# Mutating a nanobody against a HAD family hydrolase

The target is a HAD family hydrolase from Corynebacterium.

Target sequence: MPEERAMELFQVYLKHYADSWRAYPDAVDALRRALATSATVGIFTNGAQDLQKDKLVRTGLWDDRLVMFATAQLGAAKPQPASYAAVLERLALPAESVLVIGDSLRNDVLGSRAAGMHAIHLDRTGAGEVASLREIEFA

Starting nanobody, numbered sequentially along its chain: QLQLVESGGGLVQAGGSLRLSCTASGSNYDMGWFRQGPGKEREFVAYISSRNGNTYYADSVKGRFTISRDNAKNTLYLQMNSLKSEDTAVYYCAAEYRSILGKMVWGKGTRVTVSS

Computed backbone of the complex, before any changes:
């Protein structure tokens, strides 16, 4: 069953607003829906792990069930092929059971697809496969 | 069912050119070329969006490779110029299949060998 062993990785897109940091409402909804499944949910980031975790905590998106994949742990950054290979090695899952959702066509989508993962391009201007994380059904 | 058939691979000397073709048997969204060199992970090469027609290239091939699509023939092309030994790889055509969001359909690949 892909869902029992599936790893769902997505890049949470945060936008700094004047006077405060806030998550997009669809990111909050998507994380809650993904975490409600049996899948492992993770964050695959080129940013520093502590900085990214702090942003997620401050915006209310962090959940202790989330798994972080950051450059220092992986030894490579997106779009280097080795970064995706390192994520798969750590998950010990087939590439086809992993879904990556992100806004960078090169880093999140094309690199992940080259590694055999599924990937959805989020572009809020409408140039991607989805314009909102609400369009994605989990499990 | 969407099926992809690549052709045009072969042996070519460094500095030479090849044109790869990929014929699709059904409707699709975006298409692209990927490659896997000896002992390497598969990597992105070139991509064309059906939504806006924009093209995207890996840095290693920018300026040397050109992706194009002939919708009337349902065929994707990759024109590869100024070939280098590091371009030796199996080249895969891939397409986003409309019925399953986020899933790519892959061709079987065509081998390109660049000799010095």
């Amino acid at each position: 069953m892909p869902e029992e062993r599936a790893m769902e990785l997505f890049q949470v897109y945060l936008k700094h607003y004047a006077d405060s940091w806030r998550a997009y409402p669809d990111a909050v909804d998507a994380l809650r829906r993904a975490l409600a499944t049996s899948a492992t949910v993770g964050i695959f980031t080129n940013g520093a792990q502590d900085l990214q975790k702090d942003k997620l905590v401050r915006t209310g998106l962090w959940d202790d069930r989330l798994v972080m994949f950051a450059t220092a742990q992986l030894g490579a950054a997106k779009p280097q092929p080795a970064s995706y290979a390192a994520v798969l090695e750590r998950l010990a899952l087939p590439a086809e059971s992993v879904l990556v959702i992100g806004d960078s066509l090169r880093n999140d989508v094309l690199g992940s697809r080259a590694a055999g993962m599924h990937a959805i391009h989020l572009d809020r201007t409408g140039a991607g496969e989805v314009a909102s994380l609400r369009e994605i059904e989990f499990a | 069912q969407l099926q992809l058939v690549e052709s045009g691979g072969g042996l070519v000397q460094a500095g030479g050119s090849l044109r790869l073709s990929c014929t699709a048997s059904g409707s699709n969204y975006d298409m692209g070329w990927f490659r896997q060199g000896p002992g390497k992970e598969r990597e992105f090469v070139a991509y064309i969006s059906s939504r806006n027609g924009n093209t995207y290239y890996a840095d290693s091939v920018k300026g040397r490779f050109t992706i194009s699509r002939d919708n009337a023939k349902n065929t994707l092309y990759l024109q590869m110029n100024s070939l280098k030994s590091e371009d030796t790889a199996v080249y895969y055509c891939a397409a986003e299949y409309r019925s399953i969001l986020g899933k790519m359909v892959w061709g079987k690949g065509t081998r390109v060998t660049v000799s010095s």

All structures and binding effects described here are computed, not measured.

## The CDR3 loop and its partners in CDR2

Would R51H+Y56F+L101I loosen the nanobody's hold? Yes, the predicted hold is far weaker, so the starting design remains the incumbent, the best so far. In it, binder R51 lies against target G128 and E129, Y56 against target L105, and CDR3's L101 against target I120. The mutant has no reliable placement, leaving its contacts unknown and no single mutation to blame.

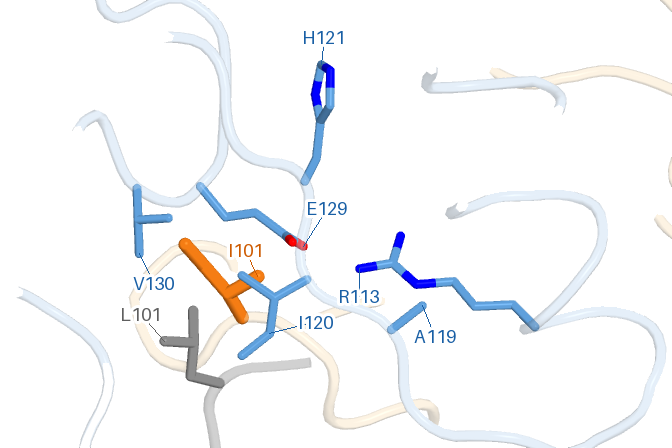
L101I is laid onto the incumbent's pose near target I120 and E129, with the old side chain gray, the new one orange and target residues blue. Here and below, any dashes link polar atoms that lie close in one sampled model; the text goes by what most predictions agree on, which may be fewer bonds.

After N52D+K103F+M104E, does the nanobody attach better? No, it is predicted to attach far less well, with no clear docking position. Originally, N52 grazes target A127, K103 rests on target H118, and M104 on target R113. Glutamate might seem a natural partner for arginine, but it may lose the nonpolar packing that methionine supplies.

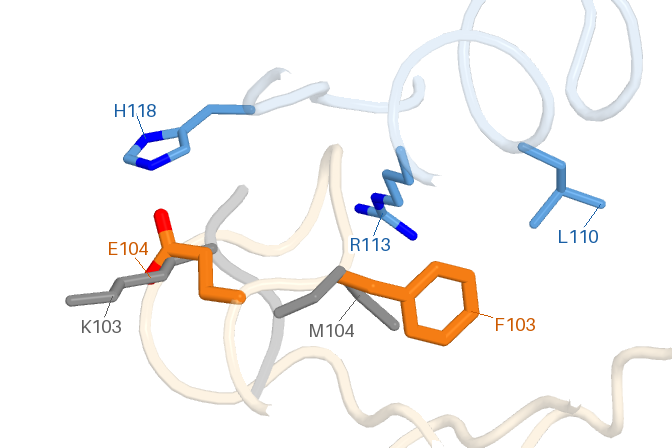
K103F+M104E is overlaid on the incumbent's pose beside target L110, R113 and H118.

Is S49I+L101P+M104F a stronger binder, a weaker one, or no different? It is modelled as far weaker, and its pose is uncertain. Binder S49 has no lasting contact to lose, whereas L101 and M104 meet target I120 and R113. A rigid ring may fit against R113 less easily than flexible methionine, though that change is not tested alone.

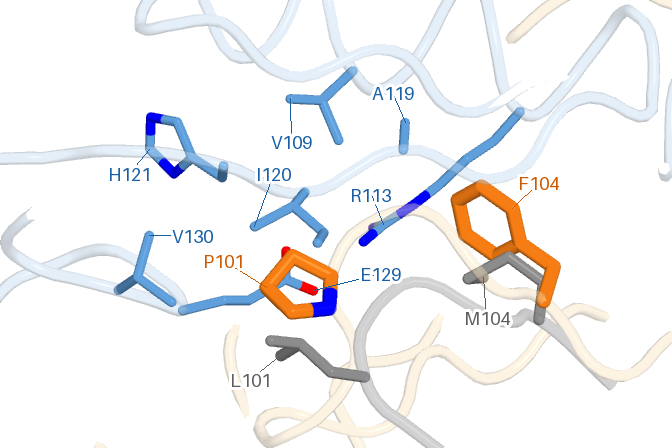
L101P+M104F is superimposed on the incumbent's pose near target R113 and I120.

Would R51Y+G102K+K103R compromise the grip? Yes, severely in the prediction, which finds no convincing complex. Besides altering the contacts at target G128, E129 and H118, it replaces binder G102, whose backbone hydrogen-bonds to that of target A119. Such a close approach may favor glycine, which has no side chain to accommodate.

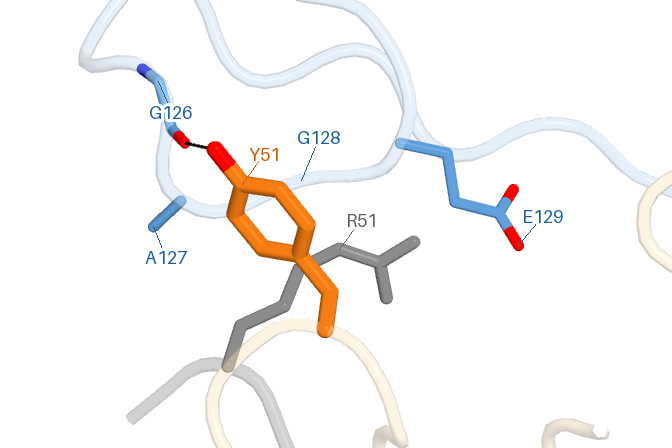
R51Y appears beside the target loop from G126 to E129.

## Binder position 47, at the edge of CDR2

Does Y47D+M104D improve attachment? No, computed attachment is far poorer, and no dependable pose emerges. The incumbent's Y47 covers target L105 and L110 and hydrogen-bonds to target R113, against which binder M104 also lies. Short, charged aspartates probably cannot replace that packing, even with an arginine nearby.

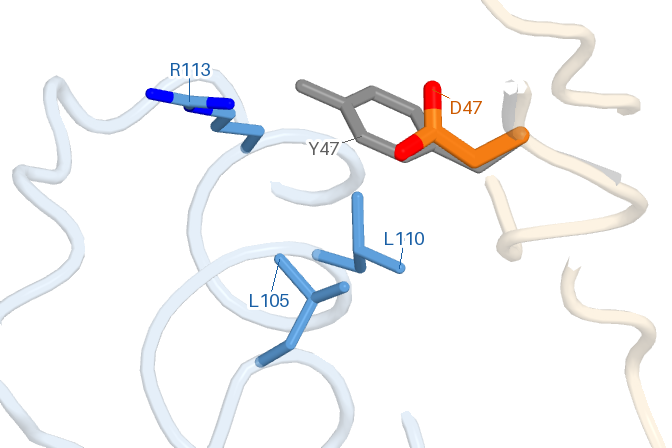
Y47D is placed on the incumbent's pose among target L105, L110 and R113.

Where does Y47R+E96I+L101H fall: stronger, weaker or unchanged? Predicted binding is far weaker, with the arrangement unresolved. E96I removes a negative charge close to target E129, which could help in principle. However, Y47R would put a positive charge near target R113, and L101H offers a more polar partner to target I120.

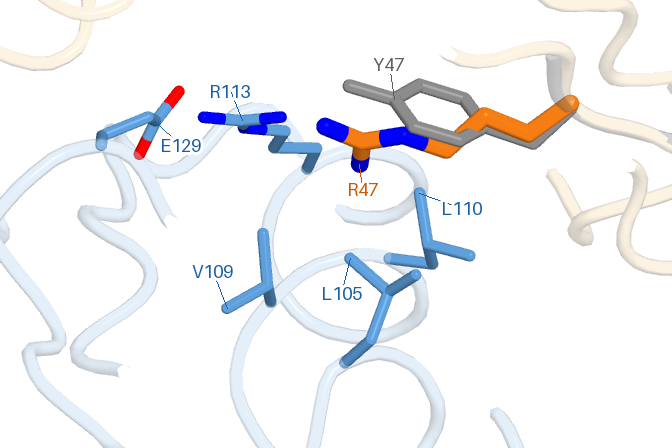
Y47R is overlaid on the incumbent's pose near target L105, L110 and R113.

## CDR1 and the contact with target H118

Is D30N+K103L likely to weaken the hold? Yes, the expected loss is large, and the mutant cannot be placed with confidence. Binder D30, in CDR1, has no steady partner on the target, while K103 leans on target H118. Both mutations remove a charge, but these contacts do not explain so large a drop.

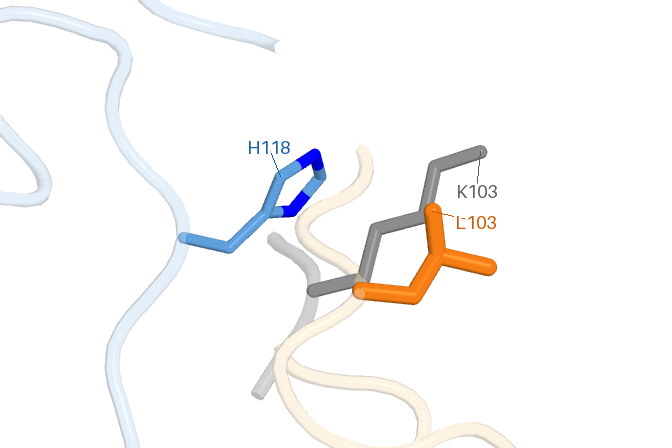
K103L is shown with target H118.

With Y29T+K103S, does the nanobody attach any better? No, modelled attachment is far worse, with no settled pose. Both side chains shrink, and of the two only K103 has a steady contact, with target H118. Again, the contacts leave the cause open.

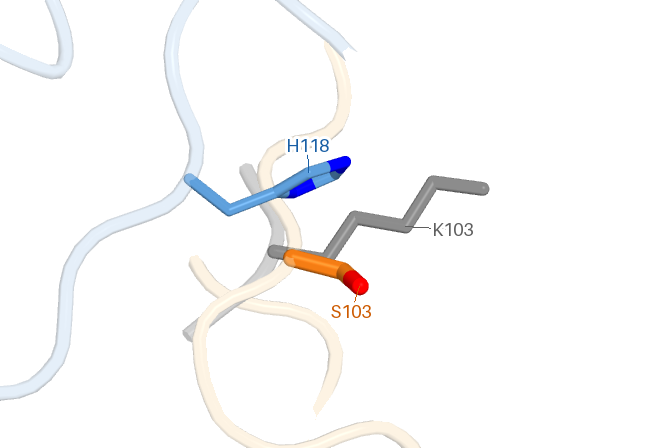
K103S is shown next to target H118.

## In and around CDR2

Does Y47M+Y56A+M104D count as stronger, weaker or the same? It counts as a far weaker predicted binder, without a trustworthy pose. It removes both tyrosine rings from the patch formed by target L105 and L110, along with the methionine on target R113. Lost hydrophobic coverage is a plausible cause.

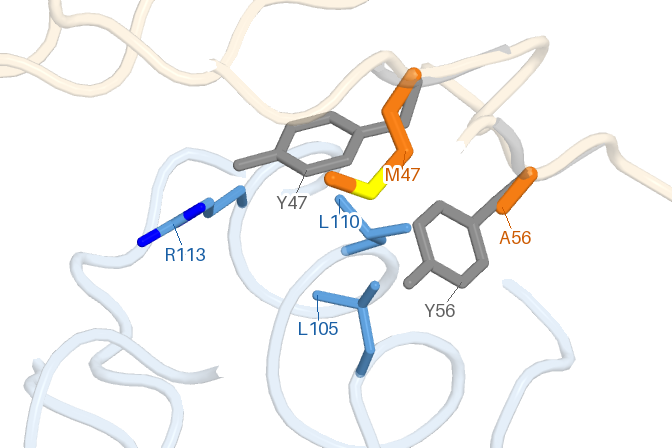
Y47M+Y56A is laid onto the incumbent's pose beside target L105, L110 and R113.

Would Y47V+R51W+Y56V undermine the hold? Yes, the computed hold falls sharply, and the binding position is unclear. Valines are hydrophobic but probably too short to cover target L105 and L110 as the tyrosines do. Tryptophan also brings a bulky ring toward target G128 and E129.

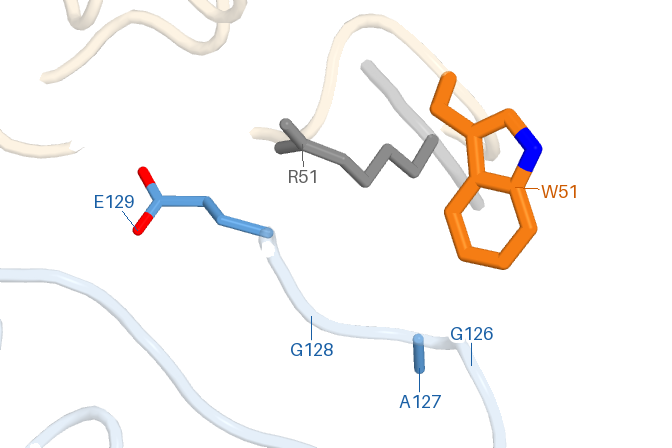
R51W is superimposed on the incumbent's pose by target G126 to E129.

Does N52Y+L101F help the nanobody attach? No, it is expected to attach far less well, and no firm pose is found. Aromatic rings replace a residue that skims target A127 and the leucine against target I120. Crowding at either site is one possible reason.

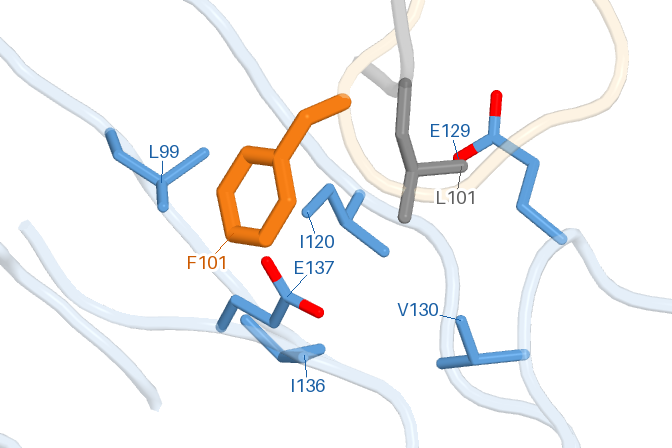
L101F is set on the incumbent's pose near target I120, E129 and V130.

## The margins of the interface

Is S49L+Y97D+K103S stronger, weaker or unchanged? It is a far stronger predicted binder and becomes the incumbent. L49 now brushes target L105, S103 only grazes target H118, and position 97 still has no steady contact. Elsewhere, binder Y47 loses its hydrogen bond to target R113, Y57 its backbone bond to target R106, and E96 its packing against target E129.

Leucine may suit the hydrophobic patch, and less contact between the two glutamates may ease repulsion, but the contacts hardly explain so large a gain. K103S also appears in a far weaker mutant, so the accompanying mutations seem to matter.

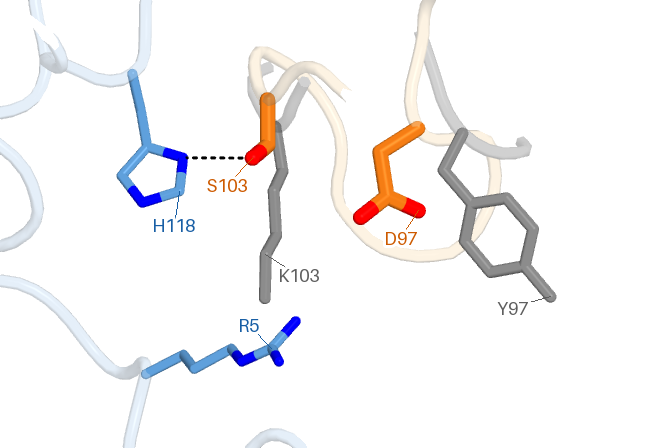
K103S+Y97D is shown with target R5 and H118.

Would adding Y29T+D30N compromise the new incumbent's hold? That is unlikely: the predicted hold tightens, and this mutant takes over. Neither CDR1 position steadily touches the target before or after. However, binder Y47 regains its hydrogen bond to target R113, and binder E96 gains a salt bridge to the same arginine, suggesting an indirect effect. Each mutation features in an earlier losing combination, so a group's result need not apply to its members.

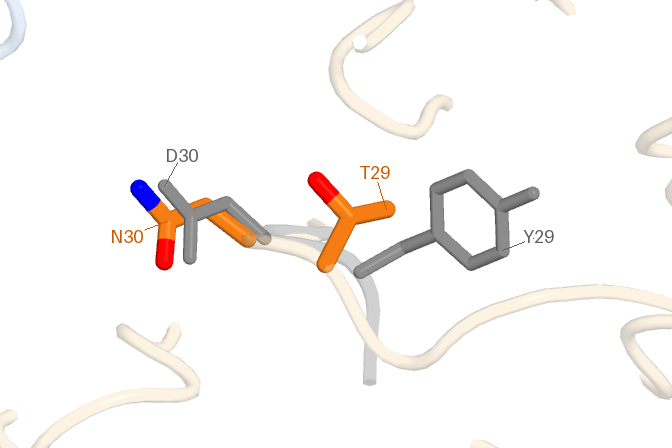
Y29T+D30N is shown with no target residue close enough to draw.

## Around target R113, I120 and A127

After N52D+L101P, is attachment better? No, it is predicted to be about as before, and the incumbent stays. Binder position 52 has no steady contact either way, while proline gives up leucine's packing on target I120 and E129. Binder G102 gains a backbone hydrogen bond to target R113, and S103 trades its hydrogen bond with target H118 for packing. These shifts may balance, and L101 appears dispensable in this setting.

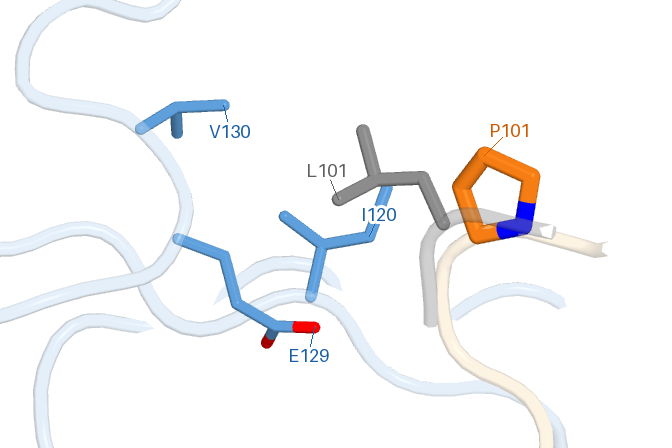
L101P appears near target I120, E129 and V130.

How does Y47L+E96R+G102L sort: stronger, weaker or no change? It is modelled as far weaker, lacks a credible pose and is dropped. Y47L removes the hydroxyl that bonds to target R113, and E96R turns that arginine's salt-bridge partner into a like charge. G102L may also obstruct the backbone pairing with target A119.

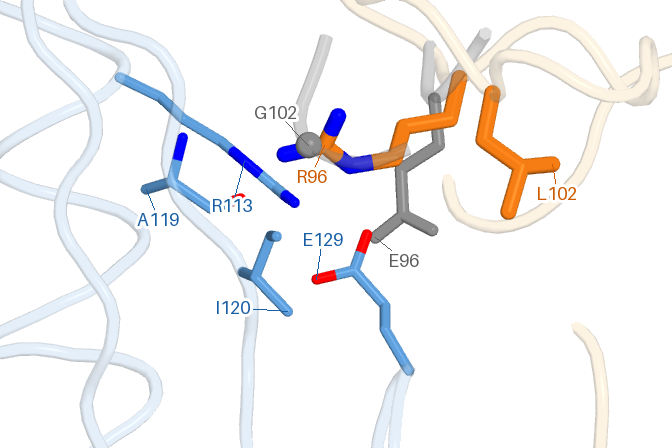
E96R+G102L is overlaid on the incumbent's pose near target R113, A119 and E129.

Would L49V+R51M loosen the grip? Probably not: the computed grip stays about the same, and the incumbent is kept. The mutant loses L49's faint touch on target L105 and R51's packing on target A127, suggesting that neither contributes much here.

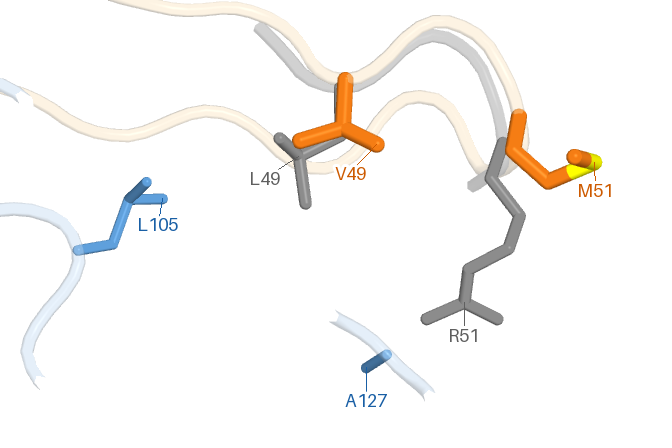
L49V+R51M is shown with target L105 and A127.

## The whole interface

Which design comes out best? It carries Y29T+D30N+S49L+Y97D+K103S and is predicted to bind far better than the start.

Final sequence: QLQLVESGGGLVQAGGSLRLSCTASGSNTNMGWFRQGPGKEREFVAYILSRNGNTYYADSVKGRFTISRDNAKNTLYLQMNSLKSEDTAVYYCAAEDRSILGSMVWGKGTRVTVSS

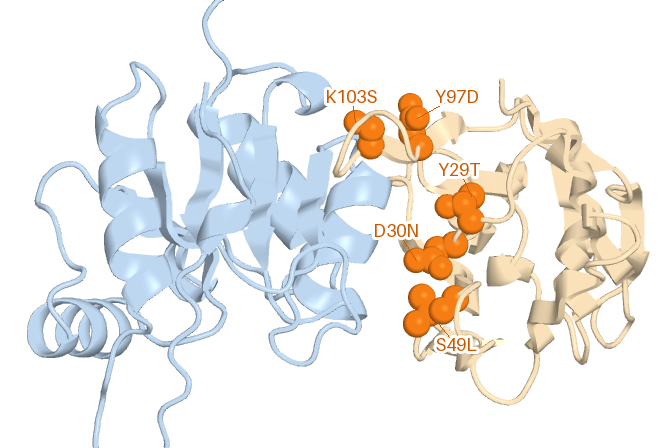
The final complex shows the target in pale blue and the binder in pale orange, with side chains that differ from the start as orange spheres.

What does this target want from a binder? The predictions favor surrounding target R113 with a hydrogen-bonding tyrosine at 47, an acid at 96, and packing from M104 and W106. They favor aromatic cover from binder F34, F44, Y47 and Y56 over target L105, L110 and A114, and glycine at 102 for backbone pairing with target A119. In the final model, binder D59 also forms a salt bridge with target R106, R42 bonds to the backbone of target A114, E41 rests on target P81 and A85, and a small polar S103 bonds to target H118.

The predictions disfavor charged or smaller residues at binder position 47, acids or phenylalanine at 104, and bulk at 102, although all this evidence comes from combined mutations. Binder positions 49, 51, 52 and 101 tolerate some change in the final design. The predicted gains come from varying the margins while keeping the central side chains intact.